A tryptophan on a helix, with valines and a tyrosine nearby and glutamates around the edges, is the landmark of this site on the TSR2 homolog from Strongyloidea. The binder was a 115-residue nanobody, numbered sequentially here, as is the target. All structures and effects on binding below were predicted by a model, and none was measured at the bench.

Target sequence: MASETVYPQEWKQVVDRVIVSWSGYQLGVDFSSGGPETLAKDEWFKEVVAEYIFTARGLKAEDLEDWLNNVLYTEFNLILEDDSVYPTAVFFLEALGYV

Starting nanobody: QVQLVESGGGLVQAGGSLRLSCAASGFTSPILLMAWYRQAPGKEREWVAAIRWSLGTTKYADSVKGRFTISRDNAKNTVYLQMNSLKPEDTAVYYCYVLSANIYWGQGTQVTVSA

The predicted pose of the binder on its target:
């Protein structure tokens, strides 16, 4: 019995690979920056990123950057000062075009 | 004009139960996830449970697994937290949380568990 999602599994795989390769984010996870439940938050973060990007209409890189920064700050107490959030947002939106 | 209306908090003896509700209205973007957080006096706000809005899948903090159940009523845009086998350490202000195109927090409802 398949779980119903609003996005294809191949899109989720892309999102997972991007996030796993995202060094600033992964350092925050490694340091438990979201507190004792950081790993559980990491699991649902990947899911909501996949859903939001796939289902939003007219999403621009700046909008996605703002959304990512808001979630990273609120959930992971994380502000990425390596300027990686915008290029990551651009990469997500470009990758969505090939799915 | 997004609104979150929380209810169900109160005073209960250890071992007792409470059911929290949070009704969400005024959203123009899809709700991605609803959750409950709590903050005890002198402590940082901590995540308790979450439910994916479209899928209904749930996740729980280790400290509440087996005792708390998060559920939803999509027709009413309402999330619930059934809290059973309550312990004094569950005493906190419980906050409704909604992740959509923005993040929204409820005003909080007090839960007090007496020994």
């Amino acid at each position: 019995m398949a779980s119903e999602t609003v996005y294809p599994q191949e899109w989720k795989q892309v999102v997972d690979r991007v996030i796993v390769s995202w060094s600033g984010y992964q350092l925050g996870v490694d340091f438990s920056s979201g507190g004792p439940e950081t790993l559980a938050k990491d699991e649902w973060f990947k899911e909501v990123v996949a859903e939001y990007i796939f289902t939003a209409r007219g999403l621009k890189a700046e909008d996605l950057e703002d959304w990512l920064n808001n979630v990273l700050y609120t959930e992971f107490n994380l502000i990425l000062e390596d300027d990686s959030v915008y290029p990551t947002a651009v990469f997500f939106l470009e990758a969505l075009g090939y799915v | 004009q997004v609104q979150l209306v929380e209810s169900g908090g109160g005073l209960v003896q250890a071992g007792g139960s409470l059911r929290l509700s949070c009704a969400a209205s005024g959203f123009t973007s899809p709700i991605l996830l609803m959750a409950w957080y709590r903050q005890a006096p002198g402590k940082e706000r901590e995540w308790v449970a979450a439910i994916r809005w479209s899928l209904g899948t749930t996740k729980y903090a280790d400290s509440v697994k087996g005792r708390f159940t998060i559920s939803r009523d999509n027709a009413k845009n309402t999330v619930y937290l059934q809290m059973n086998s309550l312990k004094p350490e569950d005493t906190a202000v419980y906050y409704c949380y909604v992740l959509s195109a923005n993040i929204y927090w409820g005003q909080g409802t007090q839960v007090t568990v007496s020994a």

That tryptophan was the target's Trp67. At the start, the binder's Leu32, Leu33 and Leu99 covered it and the target's Trp44, Val48 and Tyr52, while binder Arg52 and Lys59 paired with glutamates. Every substitution was made in the nanobody, starting from the best design so far, called the parent.

Step 1, Leu33→Tyr/Arg52→Asp/Tyr97→Glu, was far inferior by the score, and the model could not place the binder reliably. Arg52 in CDR2 had formed salt bridges with target Glu47 and Glu51, and Tyr97 in CDR3 had hydrogen-bonded to target Glu75, so both new acids probably faced repulsion. Tyrosine may also have crowded Leu33's spot on target Trp44 and Val48.

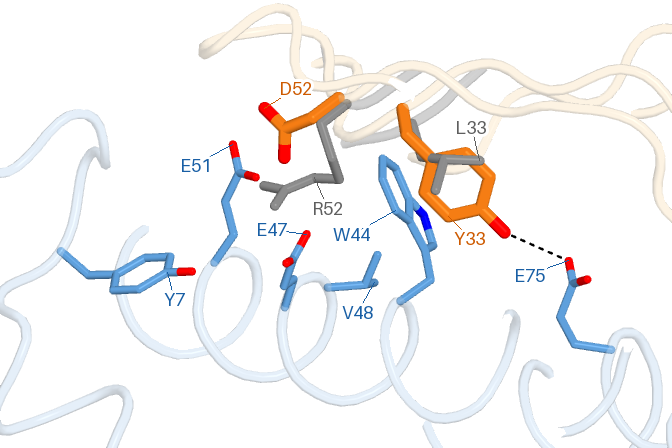
Arg52→Asp and Leu33→Tyr near target Trp44, Glu47, Val48 and Glu51, with old side chains gray, new ones orange and target residues blue. In every panel, a dashed line is a polar contact in that particular model; the text follows the consensus of the predictions, so the two can differ.

Step 2 tried Ala101→Tyr alone and came out far inferior, again without a dependable binding mode. This CDR3 alanine had only grazed target Tyr52 and Trp67, and perhaps a rigid ring did not fit there.

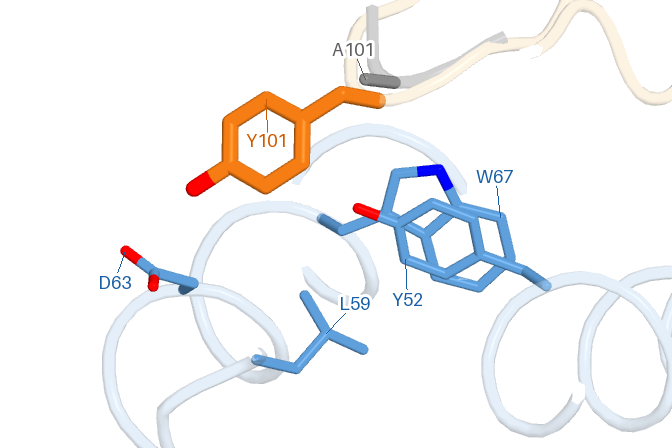
Ala101→Tyr beside target Tyr52 and Trp67.

In step 3, Trp53→His/Ser54→Asn/Lys59→Tyr in CDR2 proved superior and became the parent. Position 53 still had no stable contact, and Asn54 preserved serine's hydrogen bond to target Glu51. Tyr59 traded a salt bridge with target Glu43 for packing against Glu43 and Trp44, a plausible but unisolated source of the gain.

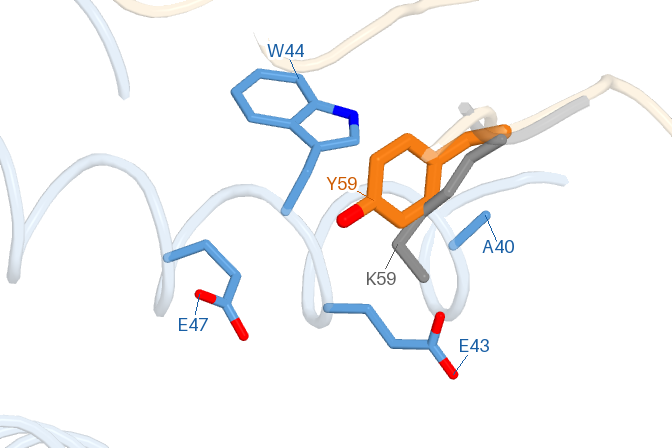
Lys59→Tyr with target Glu43, Trp44 and Glu47.

Ala101→Lys, step 4, was superior by the score and was carried forward. Like alanine, lysine only brushed target Tyr52 and Trp67, so contacts did not explain the gain. A flexible, positive side chain may simply suit this acidic target.

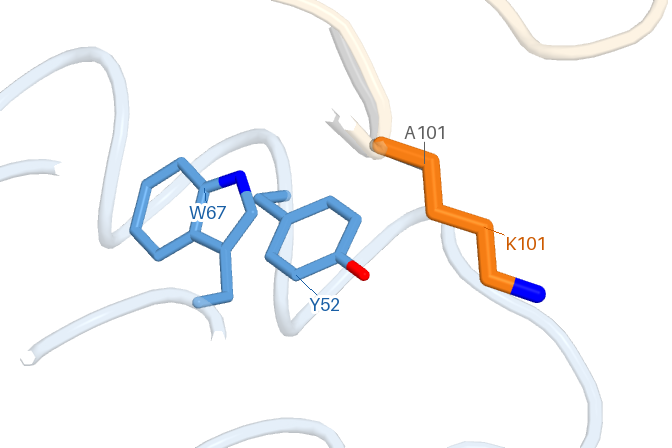
Ala101→Lys next to target Tyr52 and Trp67.

Step 5, Leu33→Met/Asn54→Leu/Tyr97→Arg/Lys101→Trp, gave a far inferior design. Met33 kept leucine's partners, Arg97 made a salt bridge to target Glu75 and a hydrogen bond to Thr74, and Trp101 settled against target Tyr52 and Ala56. However, Leu54 could not hydrogen-bond to target Glu51, and binder Ile103 lost target Thr74. Attractive new contacts did not guarantee a better prediction.

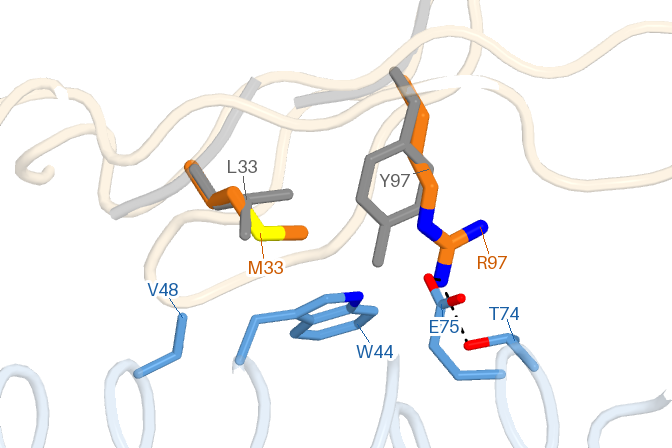
Tyr97→Arg and Leu33→Met with target Trp44, Val48, Thr74 and Glu75.

With Ser29→His/Tyr59→Lys/Lys101→Gly/Asn102→Asp, step 6 was far inferior and its docking uncertain. Ser29 in CDR1 and Asn102 in CDR3 had no lasting contacts to lose. Likelier causes were removing Tyr59's ring from target Trp44 and replacing the helpful Lys101 with glycine, which may loosen the loop.

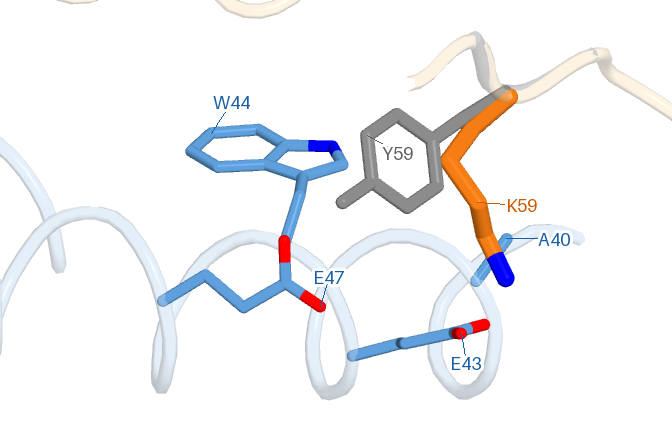
Tyr59→Lys, overlaid on the earlier design's pose, near target Glu43 and Trp44.

Step 7, Leu32→Phe/Leu55→Ser/Leu99→Ile, was inferior to the parent. Phe32 in CDR1 retained target Val48, Glu51 and Tyr52 but lost Trp67, while Ile99 in CDR3 kept Trp67 and swapped Val48 for Trp44. Ser55 stayed peripheral, like leucine. Small packing gains elsewhere did not compensate, suggesting that shape mattered in this hydrophobic patch.

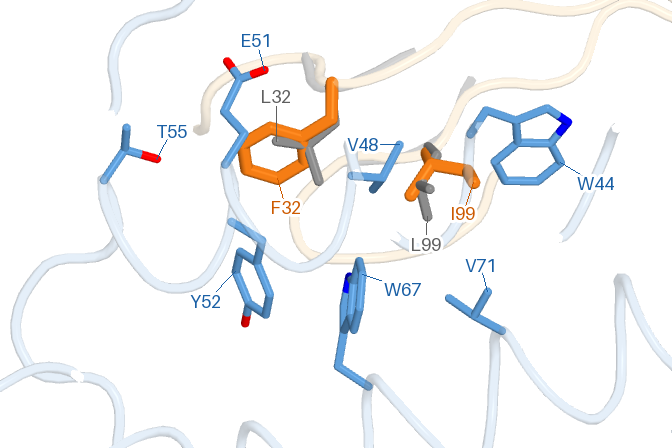
Leu32→Phe and Leu99→Ile among target Trp44, Val48, Tyr52 and Trp67.

Leu32→Arg by itself made step 8 far inferior, leaving no trustworthy complex. Leucine had nestled among target Val48, Glu51, Tyr52 and Trp67. Despite the glutamate, these surroundings are mostly nonpolar and probably could not accommodate a long, charged side chain.

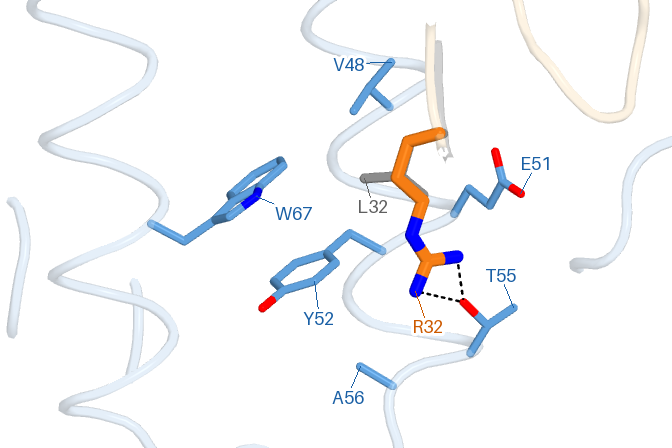
Leu32→Arg amid target Val48, Glu51, Tyr52 and Trp67.

Step 9 combined Tyr59→Ile/Leu99→Phe/Lys101→Leu and was far inferior by the score. No convincing arrangement emerged, so the cause was unclear. Phenylalanine may have overfilled Leu99's space against target Val48 and Trp67, and Tyr59's ring and Lys101's charge were gone too.

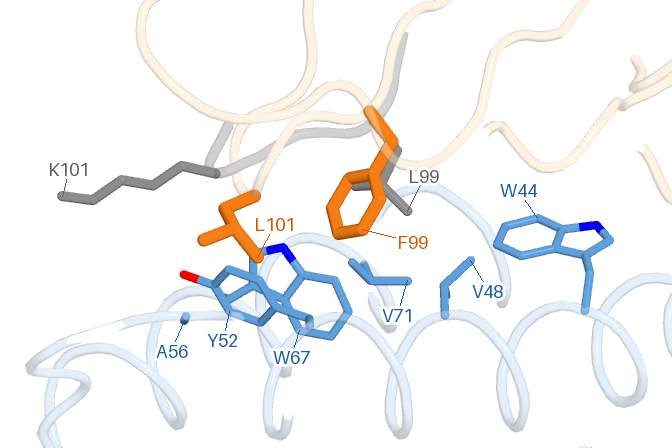
Leu99→Phe and Lys101→Leu, superimposed on the earlier design's pose, with target Val48, Tyr52 and Trp67.

Ile103→Thr, in CDR3, left step 10 far inferior. Isoleucine had rested on target Asn70, Val71 and Thr74. Threonine added a hydrogen bond to Asn70 but lost Val71, which binder Leu99 picked up. The polar bond apparently could not replace isoleucine's hydrophobic fit.

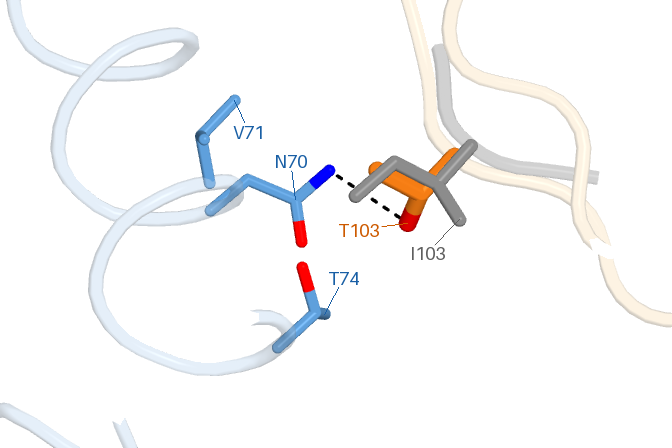
Ile103→Thr against target Asn70, Val71 and Thr74.

For step 11, Leu55→Val/Tyr97→Glu/Ile103→Leu, the result was inferior. Val55 remained marginal, but Glu97 replaced a hydrogen bond to target Glu75 with a nearby like charge, and Leu103 missed target Val71. Either could have hurt. Binder Leu99 also shifted from target Val48 to Val71.

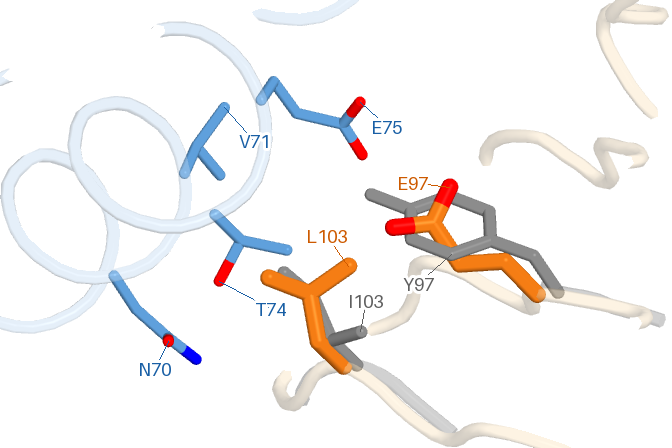
Ile103→Leu and Tyr97→Glu near target Val71, Thr74 and Glu75.

Step 12, Leu32→Tyr/Arg52→Ser/Leu99→Tyr/Lys101→Phe, was far inferior, and the binder's placement was unresolved. Aromatic rings replaced both leucines that had touched target Trp67, as well as Lys101, plausibly crowding the patch. Serine also could not reproduce Arg52's salt bridges.

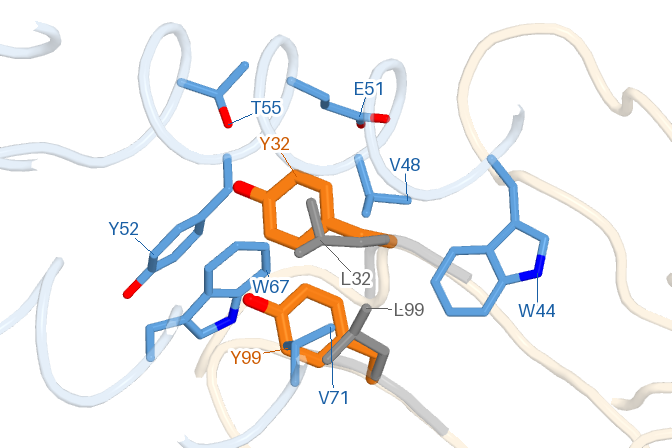
Leu32→Tyr and Leu99→Tyr, laid over the earlier design's pose, around target Val48, Tyr52 and Trp67.

The score put step 13, Arg52→Tyr/Ser100→Lys/Lys101→Glu, down as inferior. The binder's new Tyr52 lay against target Glu47, Val48 and Glu51 and hydrogen-bonded to Glu51, but the salt bridges and binder Asn54's bond to Glu51 disappeared. Lys100 kept serine's backbone hydrogen bond to target Trp67. Glu101 made as little contact as lysine, though its reversed charge may have contributed.

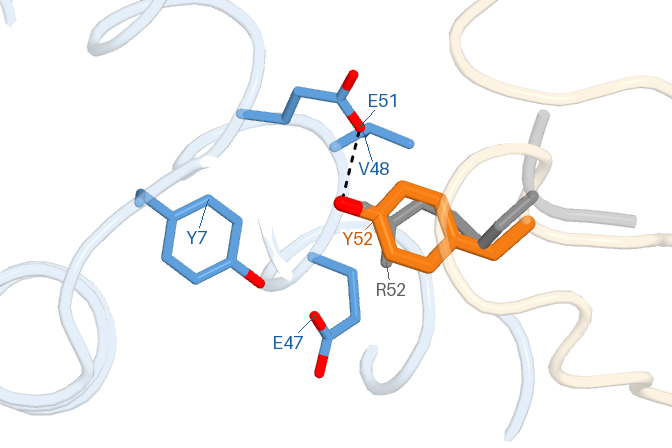
Arg52→Tyr with target Glu47, Val48 and Glu51.

Leu33→Met/Ser100→Tyr/Ile103→Leu, step 14, turned out far inferior. Met33 still touched target Trp44 and Val48, and Tyr100 held the backbone bond to target Trp67. Leu103 again lacked target Val71, but that loss alone hardly explained so large a drop.

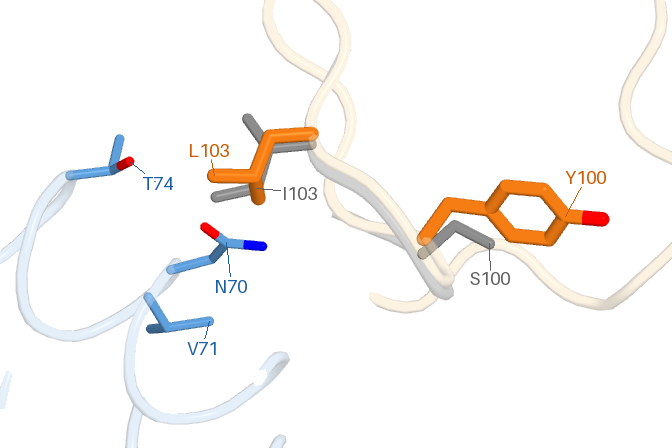
Ile103→Leu and Ser100→Tyr near target Asn70, Val71 and Thr74.

Step 15, Arg52→Thr/Leu55→Arg/Tyr97→His/Asn102→Asp, was superior by the score and became the parent. Thr52 gave up the salt bridges but hydrogen-bonded to target Glu47, and Arg55 reached target Ser3, where leucine had just skimmed Glu4. His97 maintained tyrosine's packing and hydrogen bond with target Glu75, while Asp102 made no regular contact. Binder His53 now engaged target Glu51, and binder Asn54 turned toward the backbone of target Val6, although Leu99 lost target Trp67. The reorganized CDR2 network may explain the gain, but no single substitution could be credited.

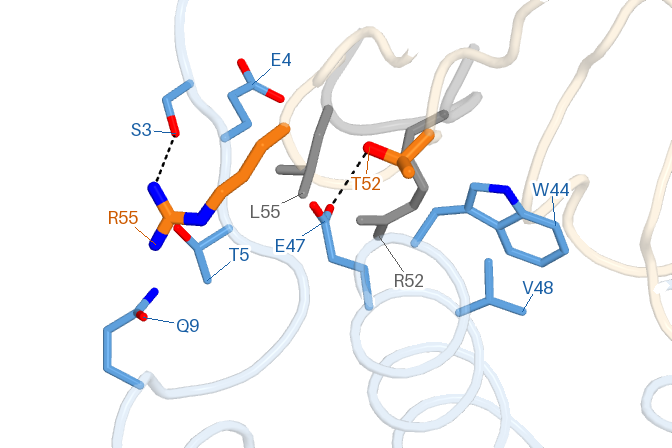
Arg52→Thr and Leu55→Arg with target Ser3, Glu4 and Glu47.

In step 16, Thr28→Ser/His53→Trp/Asn54→Leu/Tyr59→Lys was inferior. Position 28 in CDR1 stayed out of contact, but Trp53 lost histidine's hold on target Glu51. Leu54 abandoned asparagine's packing on target Thr5, Val6 and Tyr7, along with its hydrogen bonds. Lys59 regained the salt bridge to target Glu43 while losing tyrosine's bond to Glu47. Dismantling this polar network was the likely cost.

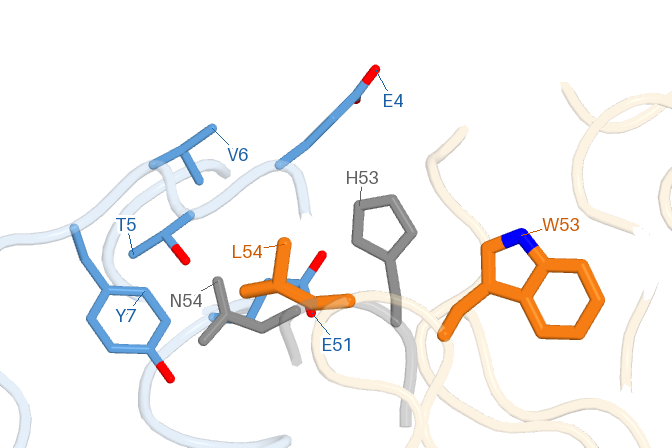
Asn54→Leu and His53→Trp by target Thr5, Val6, Tyr7 and Glu51.

The best design was therefore that of step 15, which inherited steps 3 and 4. It was far superior to the start by the score, with a confidently predicted interface.

Final nanobody: QVQLVESGGGLVQAGGSLRLSCAASGFTSPILLMAWYRQAPGKEREWVAAITHNRGTTYYADSVKGRFTISRDNAKNTVYLQMNSLKPEDTAVYYCHVLSKDIYWGQGTQVTVSA

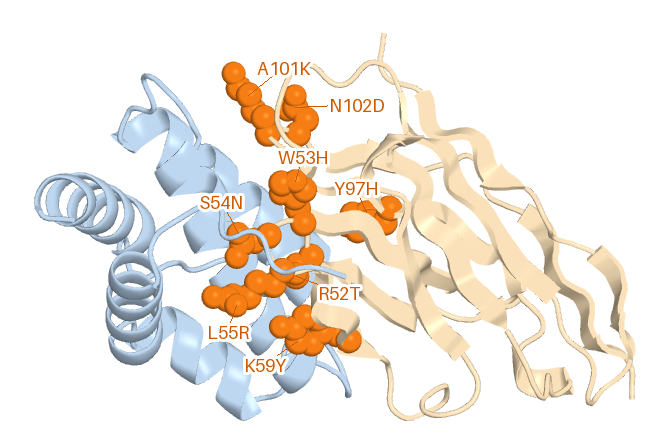
The final complex, with the target pale blue, the binder pale orange and side chains that differ from the start as orange spheres.

For this target, the predictions favored an aliphatic core with a polar rim. The core was binder Leu32, Leu33 and Leu99 over target Trp44, Val48, Tyr52, Trp67 and Val71, with binder Ile103 also on Val71 and the backbone of position 100 bonded to Trp67. Single substitutions made the firmest case for Leu32 and Ile103. Framework Tyr37 and Trp47, never varied, met target Glu75 and Ala40/Lys41, respectively.

At the rim, the model favored hydrogen-bonding side chains, and salt bridges were dispensable. Binder Thr52 and Tyr59 served target Glu47, His53 served Glu51, His97 served Glu75, and Asn54 and Arg55 held the target's N-terminal loop, although all of these arrived in combinations. Lysine was preferred at binder position 101. The predictions argued against charge at 32, a small polar residue at 103 and tyrosine at 101, and more tentatively against rings in place of the core leucines, leucine at 54 or 103, and acids at 52 or 97.